The target is a DRBM domain-containing protein from the Patescibacteria group.

Target sequence: MDQKENGYRAAAKFILENVVCELPEIIEKKLYMDPKSRFQERAQEKESITPSYRVMEESGPDHDKKFVVGVYLGEELIAEGKGSSKQEAQKDAALRALENRGW

Starting nanobody, numbered sequentially along the chain: QVQLVESGGGSVQAGGSLRLSCAASGNIRRVAILGWFRQGPGKEREGVASIVRVTDRTYYTDSVKGRFTISQDNAKNTIYLQMNSLKPEDTAMYFCAGSGRPPISGLDPEDFEYWGRGTQVTVSS

Here is the predicted structure of the unmutated complex.
């Protein structure tokens, strides 16, 4: 039912912030749920597995770090994400994992 | 329990080309990265090229950039190393290797868990 939530994230945030929509707390929380929380929810629902995240690569000078993070279900690598921090890379990896699984 | 079987090695004159293949079997879902390593006479084993299976992200050692290309066919669970413009310095036993854990560099032998038996490449001048 909520398979389109990824495509709504930016648009839903803008609408909620500018239109003052009166959404139930659960629905609003789900519209703004970050990709890591959404992927964890989907992975538990679909496969009863909690995702894990591992740094695959770290490069660049201290003031301009680049991270590549992989997201795993058990021993299987599902996707990789990139970012200037580990958390940003984890969010990107989760988003790509949702896309790869069609969740 | 991952098995890696190399093929395609042989003898070739300098300037020539060879294509190595590595077929992976067993629990391949545990393998996040596959790659090629080589060991020349009296030398330590060194990384040549590797590829992340789900993204095609690649690593190459500097001495082979522009000459070697790693690729994969996930339907056949096989990686390839196309070696062009071969030099006598490329003479080595070439090993296929794999790992489920995240290698920092992608080319460090200590980060790899599974190893093939190797295929000899000899480049004559």
């Amino acid at each position: 039912m909520d398979q389109k939530e990824n495509g709504y994230r930016a648009a839903a945030k803008f609408i909620l912030e500018n239109v003052v929509c009166e959404l139930p707390e659960i629905i609003e929380k789900k519209l703004y749920m970050d990709p890591k929380s959404r992927f964890q929810e989907r992975a538990q629902e679909k496969e009863s597995i909690t995702p894990s995240y591992r740094v695959m690569e770290e490069s660049g000078p201290d003031h301009d770090k680049k991270f590549v993070v992989g997201v795993y279900l058990g021993e299987e690598l599902i996707a990789e994400g990139k970012g200037s921090s580990k958390q940003e890379a984890q969010k990107d990896a989760a988003l790509r994992a949702l896309e790869n699984r069609g969740w | 329990q991952v098995q890696l079987v190399e093929s395609g090695g042989g003898s070739v004159q300098a300037g020539g080309s060879l294509r190595l293949s590595c077929a992976a079997s067993g629990n391949i879902r545990r393998v996040a990265i596959l790659g090629w390593f080589r060991q020349g006479p009296g030398k330590e084993r060194e990384g040549v090229a590797s590829i992340v299976r789900v993204t095609d992200r690649t690593y190459y050692t500097d001495s082979v950039k522009g000459r070697f290309t790693i690729s994969q066919d996930n339907a056949k669970n096989t990686i390839y190393l196309q070696m062009n413009s071969l030099k006598p310095e490329d003479t080595a036993m070439y090993f296929c290797a794999g790992s489920g854990r995240p290698p920092i560099s992608g080319l460090d032998p200590e980060d790899f868990e599974y190893w093939g038996r190797g295929t000899q490449v000899t480049v004559s001048s």

All structures and binding effects described here are computed, not measured.

## Mutant 1

The starting nanobody has no reliable pose, so no contacts can be assigned to its I28 in CDR1 or T55 in CDR2. What do I28T and T55S do together?

Prediction: Binding is greatly improved, and this mutant becomes the current lead. S55 packs against target E80 and hydrogen-bonds to it, while T28 makes no lasting contact. A small hydroxyl side chain plausibly suits that carboxylate, but neither mutation is tested alone.

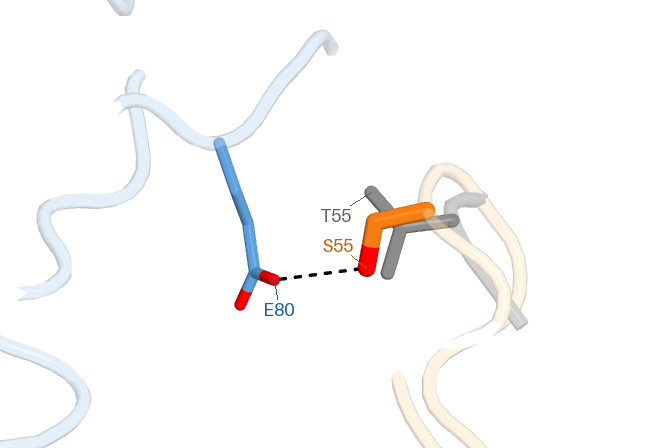
T55S beside target E80, with the old side chain gray, the new one orange and target residues blue. These views use one predicted model apiece and draw its polar contacts as dashes; a bond that most other predictions lack is treated as absent in the text.

## Mutant 2

In the binder's CDR3, neither R101 nor I104 touches the target consistently. How does the pair R101L and I104M fare?

Prediction: Binding is essentially unchanged, and the current lead stays. L101 grazes target R54 and Y72, and M104 brushes V55 and M56, probably too lightly to matter.

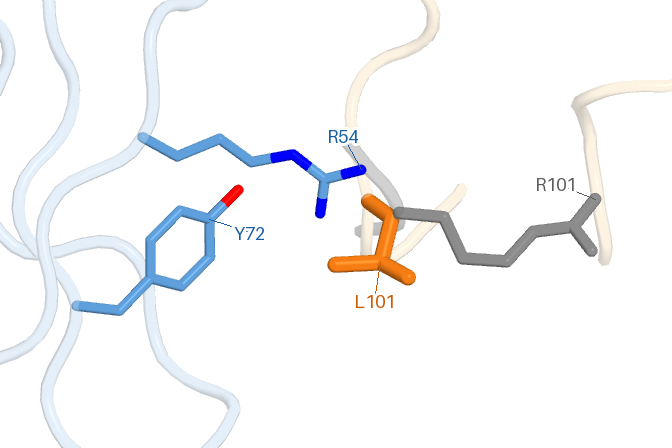
R101L with target R54 and Y72.

## Mutant 3

Binder R30 in CDR1 forms a salt bridge with target E75, and P102 in CDR3 rests on target R54 and M56. What follows from R30A with P102I?

Prediction: The mutant ranks far lower and is dropped. A30 loses hold of E75, and I102 contacts target M56 and L77. Binder R29 gains a salt bridge to target E76, which apparently cannot make up for losing the original charge pair, the proline or both.

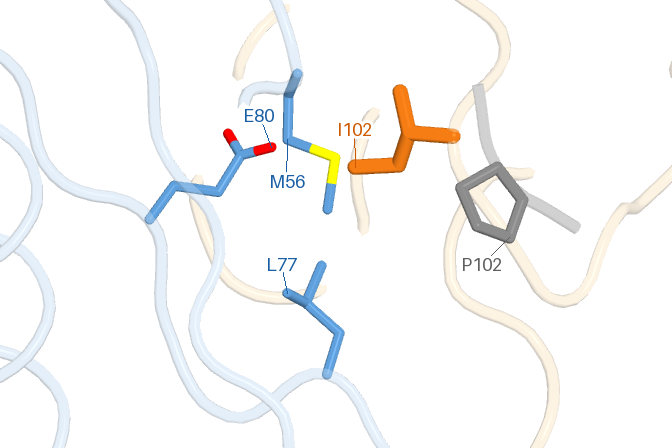
P102I with target M56, L77 and E80, the old binder laid onto the new pose.

## Mutant 4

Binder T58 in CDR2, like I104, has no persistent target contact. What happens when T58I accompanies I104M?

Prediction: The pair is predicted to strengthen binding, and both mutations enter the current lead. I58 still makes no steady contact, and M104 only skims target M56, E57 and E58. These contacts do not explain the gain, and neither mutation can be credited alone.

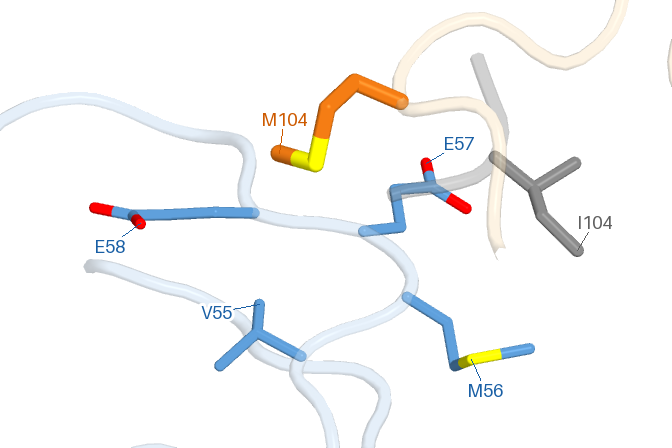
I104M with target V55, M56, E57 and E58, the old binder laid onto the new pose.

## Mutant 5

In the current lead, binder R101 lightly touches target R54 and Y72. What does R101L do by itself?

Prediction: The ranking hardly moves, so R101 is kept. L101 packs against target R54, but binder Y59 loses its hydrogen bond to target E57. Replacing a positive charge near an arginine with nonpolar packing may bring a benefit that this loss cancels.

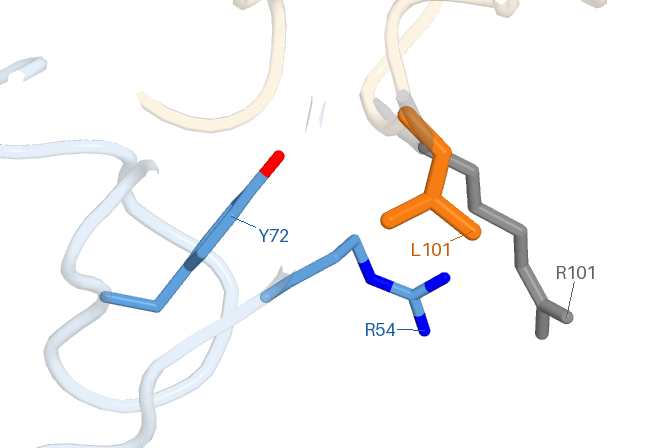
R101L alongside target R54 and Y72.

## Mutant 6

Binder V54 in CDR2 lies against target L77, I78 and A79, while P102 sits on target R54 and M56. What is the effect of V54G with P102A?

Prediction: Binding is sharply reduced, and the current lead stands. No reliable pose emerges. Both mutations remove nonpolar surface and loosen the backbone, so either could be responsible.

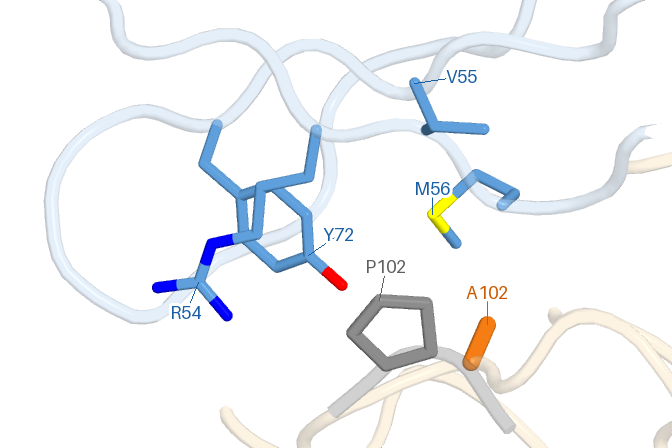
P102A with target R54, V55, M56 and Y72, the mutant laid onto the earlier pose.

## Mutant 7

In CDR1, binder R29 leans on target E76, and R30 pairs with E75. How do R29F and R30S change things?

Prediction: They are predicted to weaken binding greatly and are not kept. F29 makes only glancing contact with both glutamates, S30 hardly reaches E75, and binder R57 stops packing on target V68. This acidic patch likely prefers long, positive side chains.

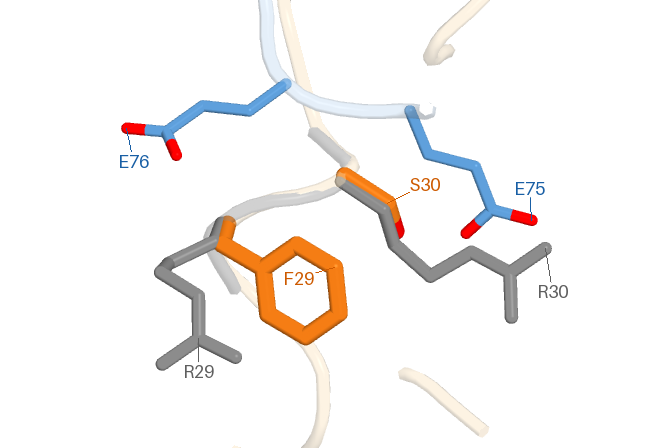
R29F and R30S with target E75 and E76.

## Mutant 8

Binder S55 hydrogen-bonds to target E80, and M104 just reaches target M56, E57 and E58. Where does S55T with M104W rank?

Prediction: It ranks far below the current lead and is set aside. T55 keeps the hydrogen bond, and W104 packs on M56. However, binder R57 leaves target V68, and binder Y59 no longer hydrogen-bonds to target E57. Extra bulk at either position may disturb the fit of CDR2.

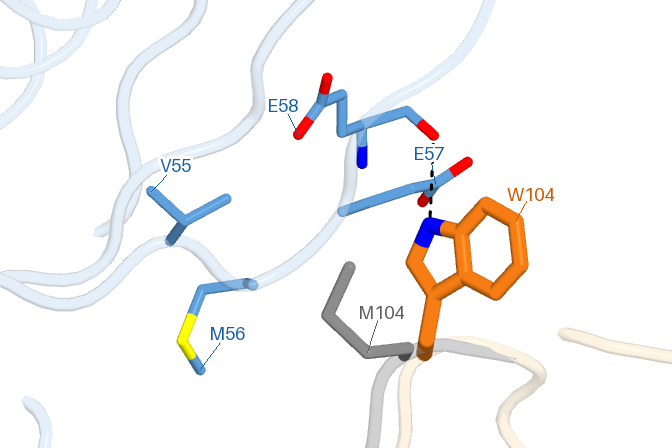
M104W with target V55, M56, E57 and E58.

## Mutant 9

Binder R30 pairs with target E75, and P102 contacts target R54 and M56. What comes of R30Y with P102V?

Prediction: Binding falls steeply, so neither mutation is retained. The pose shifts, with Y30 on target E75 and E76, and V102 on M56 but off R54. Binder R29 loses its packing on E76, and Y59 its hydrogen bond to target E57. Packing alone seems a poor substitute for the salt bridge, though the proline change may also contribute.

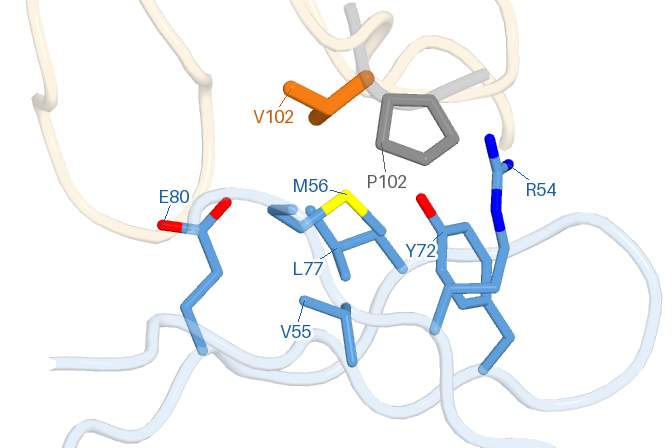
P102V with target R54, V55, M56, Y72, L77 and E80.

## Mutant 10

Binder R30 both packs against target E75 and pairs with its charge. What does R30K do?

Prediction: Binding is about the same, and the current lead keeps its arginine. K30 preserves both the packing and the salt bridge. This suggests that a positive charge on a long side chain matters more here than arginine's particular shape.

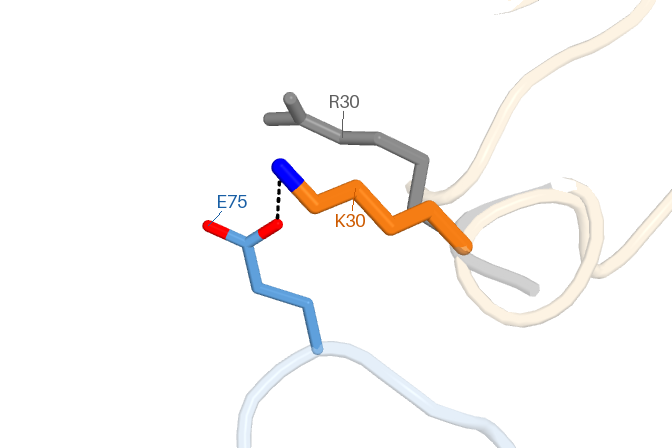
R30K with target E75.

## Mutant 11

Binder V54 covers target L77, I78 and A79, whereas M104 only brushes M56, E57 and E58. How does V54G fare with M104P?

Prediction: This mutant ranks much lower and is discarded. It has no dependable pose. Both mutants containing V54G behave this way, which points toward a need for nonpolar packing there, although a proline at 104 could also distort CDR3.

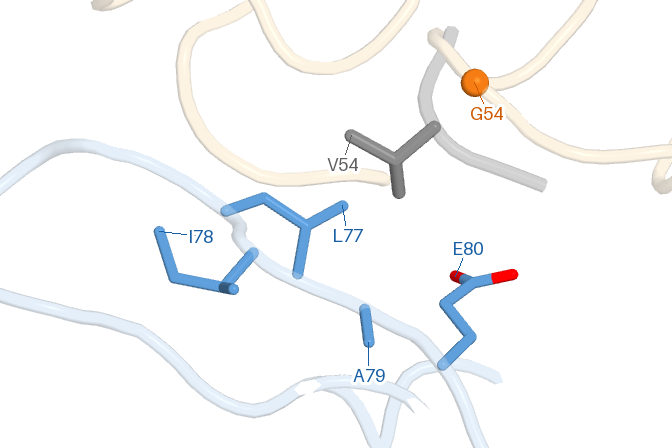
V54G with target L77, I78, A79 and E80, the mutant laid onto the earlier pose.

## Mutant 12

Binder G100 in CDR3 hydrogen-bonds through its backbone to target Y72. What results from G100D?

Prediction: The mutation is predicted to weaken binding severely, so glycine stays. The bond to Y72 disappears, and D100 makes faint contact with target E75. Aspartate may be repelled by that glutamate, or may disfavor the backbone shape that glycine allows.

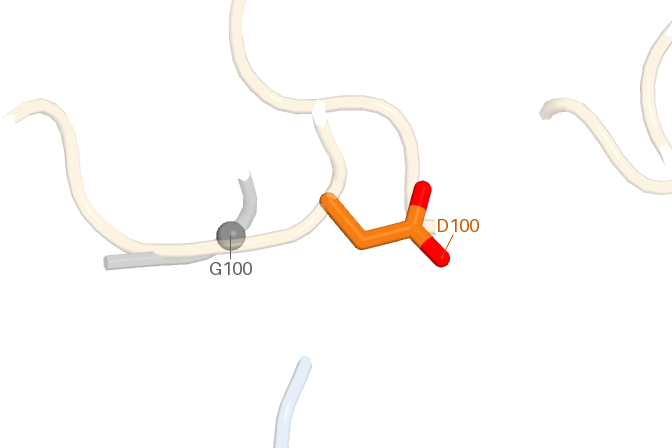
G100D, with no target residue close enough to be drawn.

## Mutant 13

Binder R57 in CDR2 forms salt bridges with target E57 and E80 and packs against V68. What does R57V do to the complex?

Prediction: Binding is greatly reduced, and the current lead is unchanged. The nanobody no longer settles into a reliable pose. Valine is short and uncharged, so the likely cause is losing the link between the glutamates.

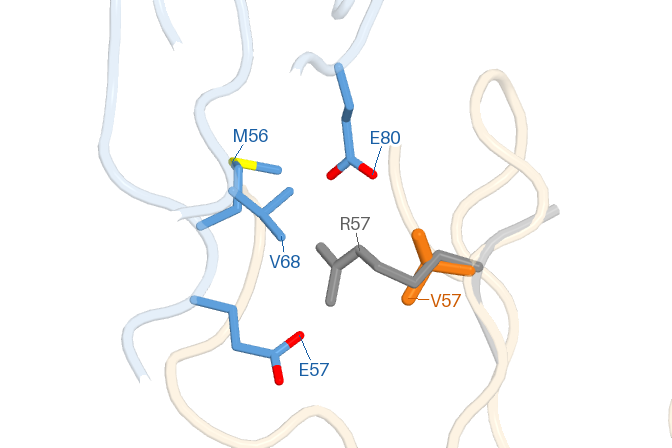
R57V with target M56, E57, V68 and E80, the mutant laid onto the earlier pose.

## Mutant 14

Binder S55 and R57 both engage target E80, and R57 also reaches target E57 and V68. What happens with S55A and R57K?

Prediction: The ranking drops a long way, and both mutations are rejected. No pose can be assigned with confidence. Alanine lacks the hydroxyl, and lysine, although positive, lacks arginine's broad hydrogen-bonding group. Either loss could undo the hold on E80.

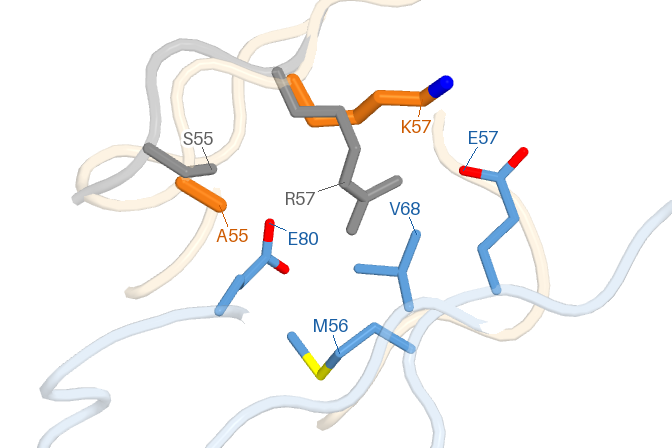
R57K and S55A with target M56, E57, V68 and E80, the mutant laid onto the earlier pose.

## Mutant 15

Binder R30 has its salt bridge to target E75, and P102 its packing on target R54 and M56. How does R30N with P102I compare?

Prediction: It ranks far lower, leaving the current lead in place. Its pose is uncertain. Every mutant that removes the charge at 30 fares poorly, as does every one that replaces P102, but each carries a second mutation, so the individual costs remain unknown.

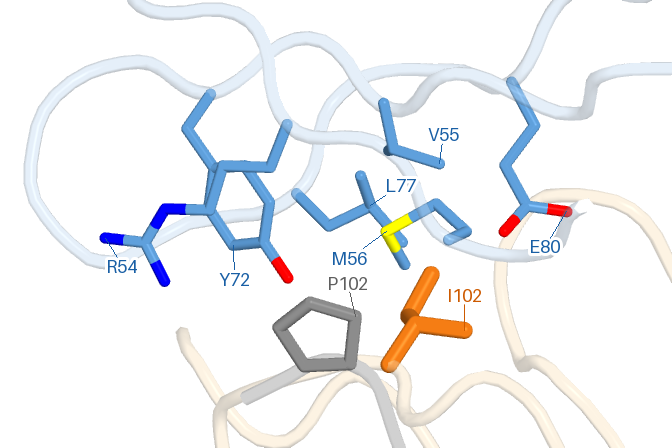
P102I with target R54, V55, M56, Y72, L77 and E80, the mutant laid onto the earlier pose.

## Mutant 16

Binder R57 spans target E57 and E80 while resting on V68. What is the effect of R57N?

Prediction: Binding is much reduced, so arginine remains. Again there is no trustworthy pose. Asparagine can form hydrogen bonds but is short and neutral, so polarity alone appears insufficient between these glutamates.

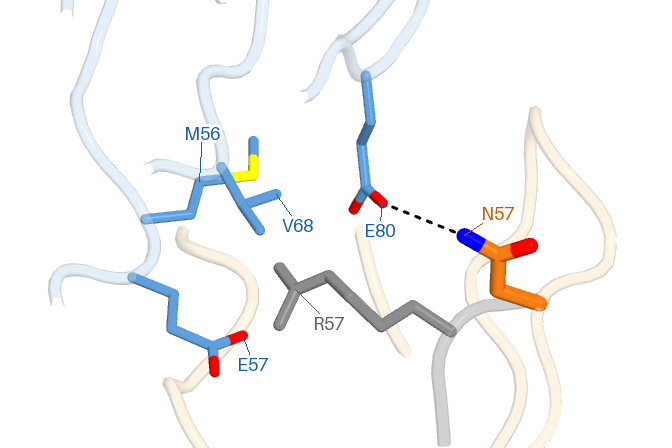
R57N with target M56, E57, V68 and E80.

## Mutant 17

Binder S105 in CDR3 has no consistent contact with the target. What does S105G do?

Prediction: Binding is improved, and this mutant becomes the current lead. G105 only grazes target E57, but binder P102 gains a backbone hydrogen bond to target R54, and M104 now packs on target M56. Glycine's flexibility probably lets the loop settle closer to that strand.

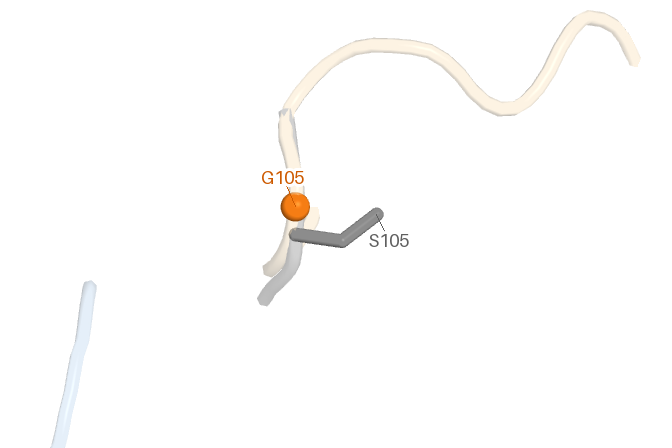
S105G, with no target residue close enough to be drawn.

## What this target wants

The best design overall is mutant 17, which carries I28T, T55S, T58I, I104M and S105G. It ranks far higher than the start and has a confidently predicted interface.

Final sequence: QVQLVESGGGSVQAGGSLRLSCAASGNTRRVAILGWFRQGPGKEREGVASIVRVSDRIYYTDSVKGRFTISQDNAKNTIYLQMNSLKPEDTAMYFCAGSGRPPMGGLDPEDFEYWGRGTQVTVSS

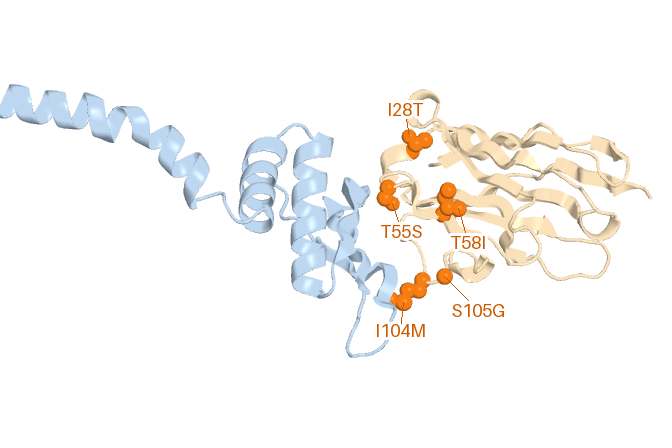
The final complex, with the target pale blue, the binder pale orange and side chains that differ from the start as orange spheres.

The predictions favor a binder that meets the glutamates of this mostly strand-built surface with long, positive side chains. Binder R57, bridging target E57 and E80, has the clearest support. Around it, S55 offers a small hydroxyl to E80, and Y59 hydrogen-bonds to E57. In CDR1, arginine or lysine at 30 pairs with the target's loop residue E75, while R29 packs on E76.

Compact nonpolar side chains suit the neighboring surface, with binder V54 on target L77, I78 and A79, and A32 on L77. In CDR3, the predictions favor glycine at 100 for its backbone bond to target Y72, P102 and M104 against target M56, and glycine at 105. Position 101 accepted leucine as readily as arginine, which ends up near the like charge of target R54.

They disfavor short, neutral residues at binder position 57 and aspartate at 100. With less certainty, because these mutations came in pairs, they also argue against removing the charges at 29 and 30, stripping the side chain from 54, changing S55, replacing P102, or placing tryptophan or proline at 104.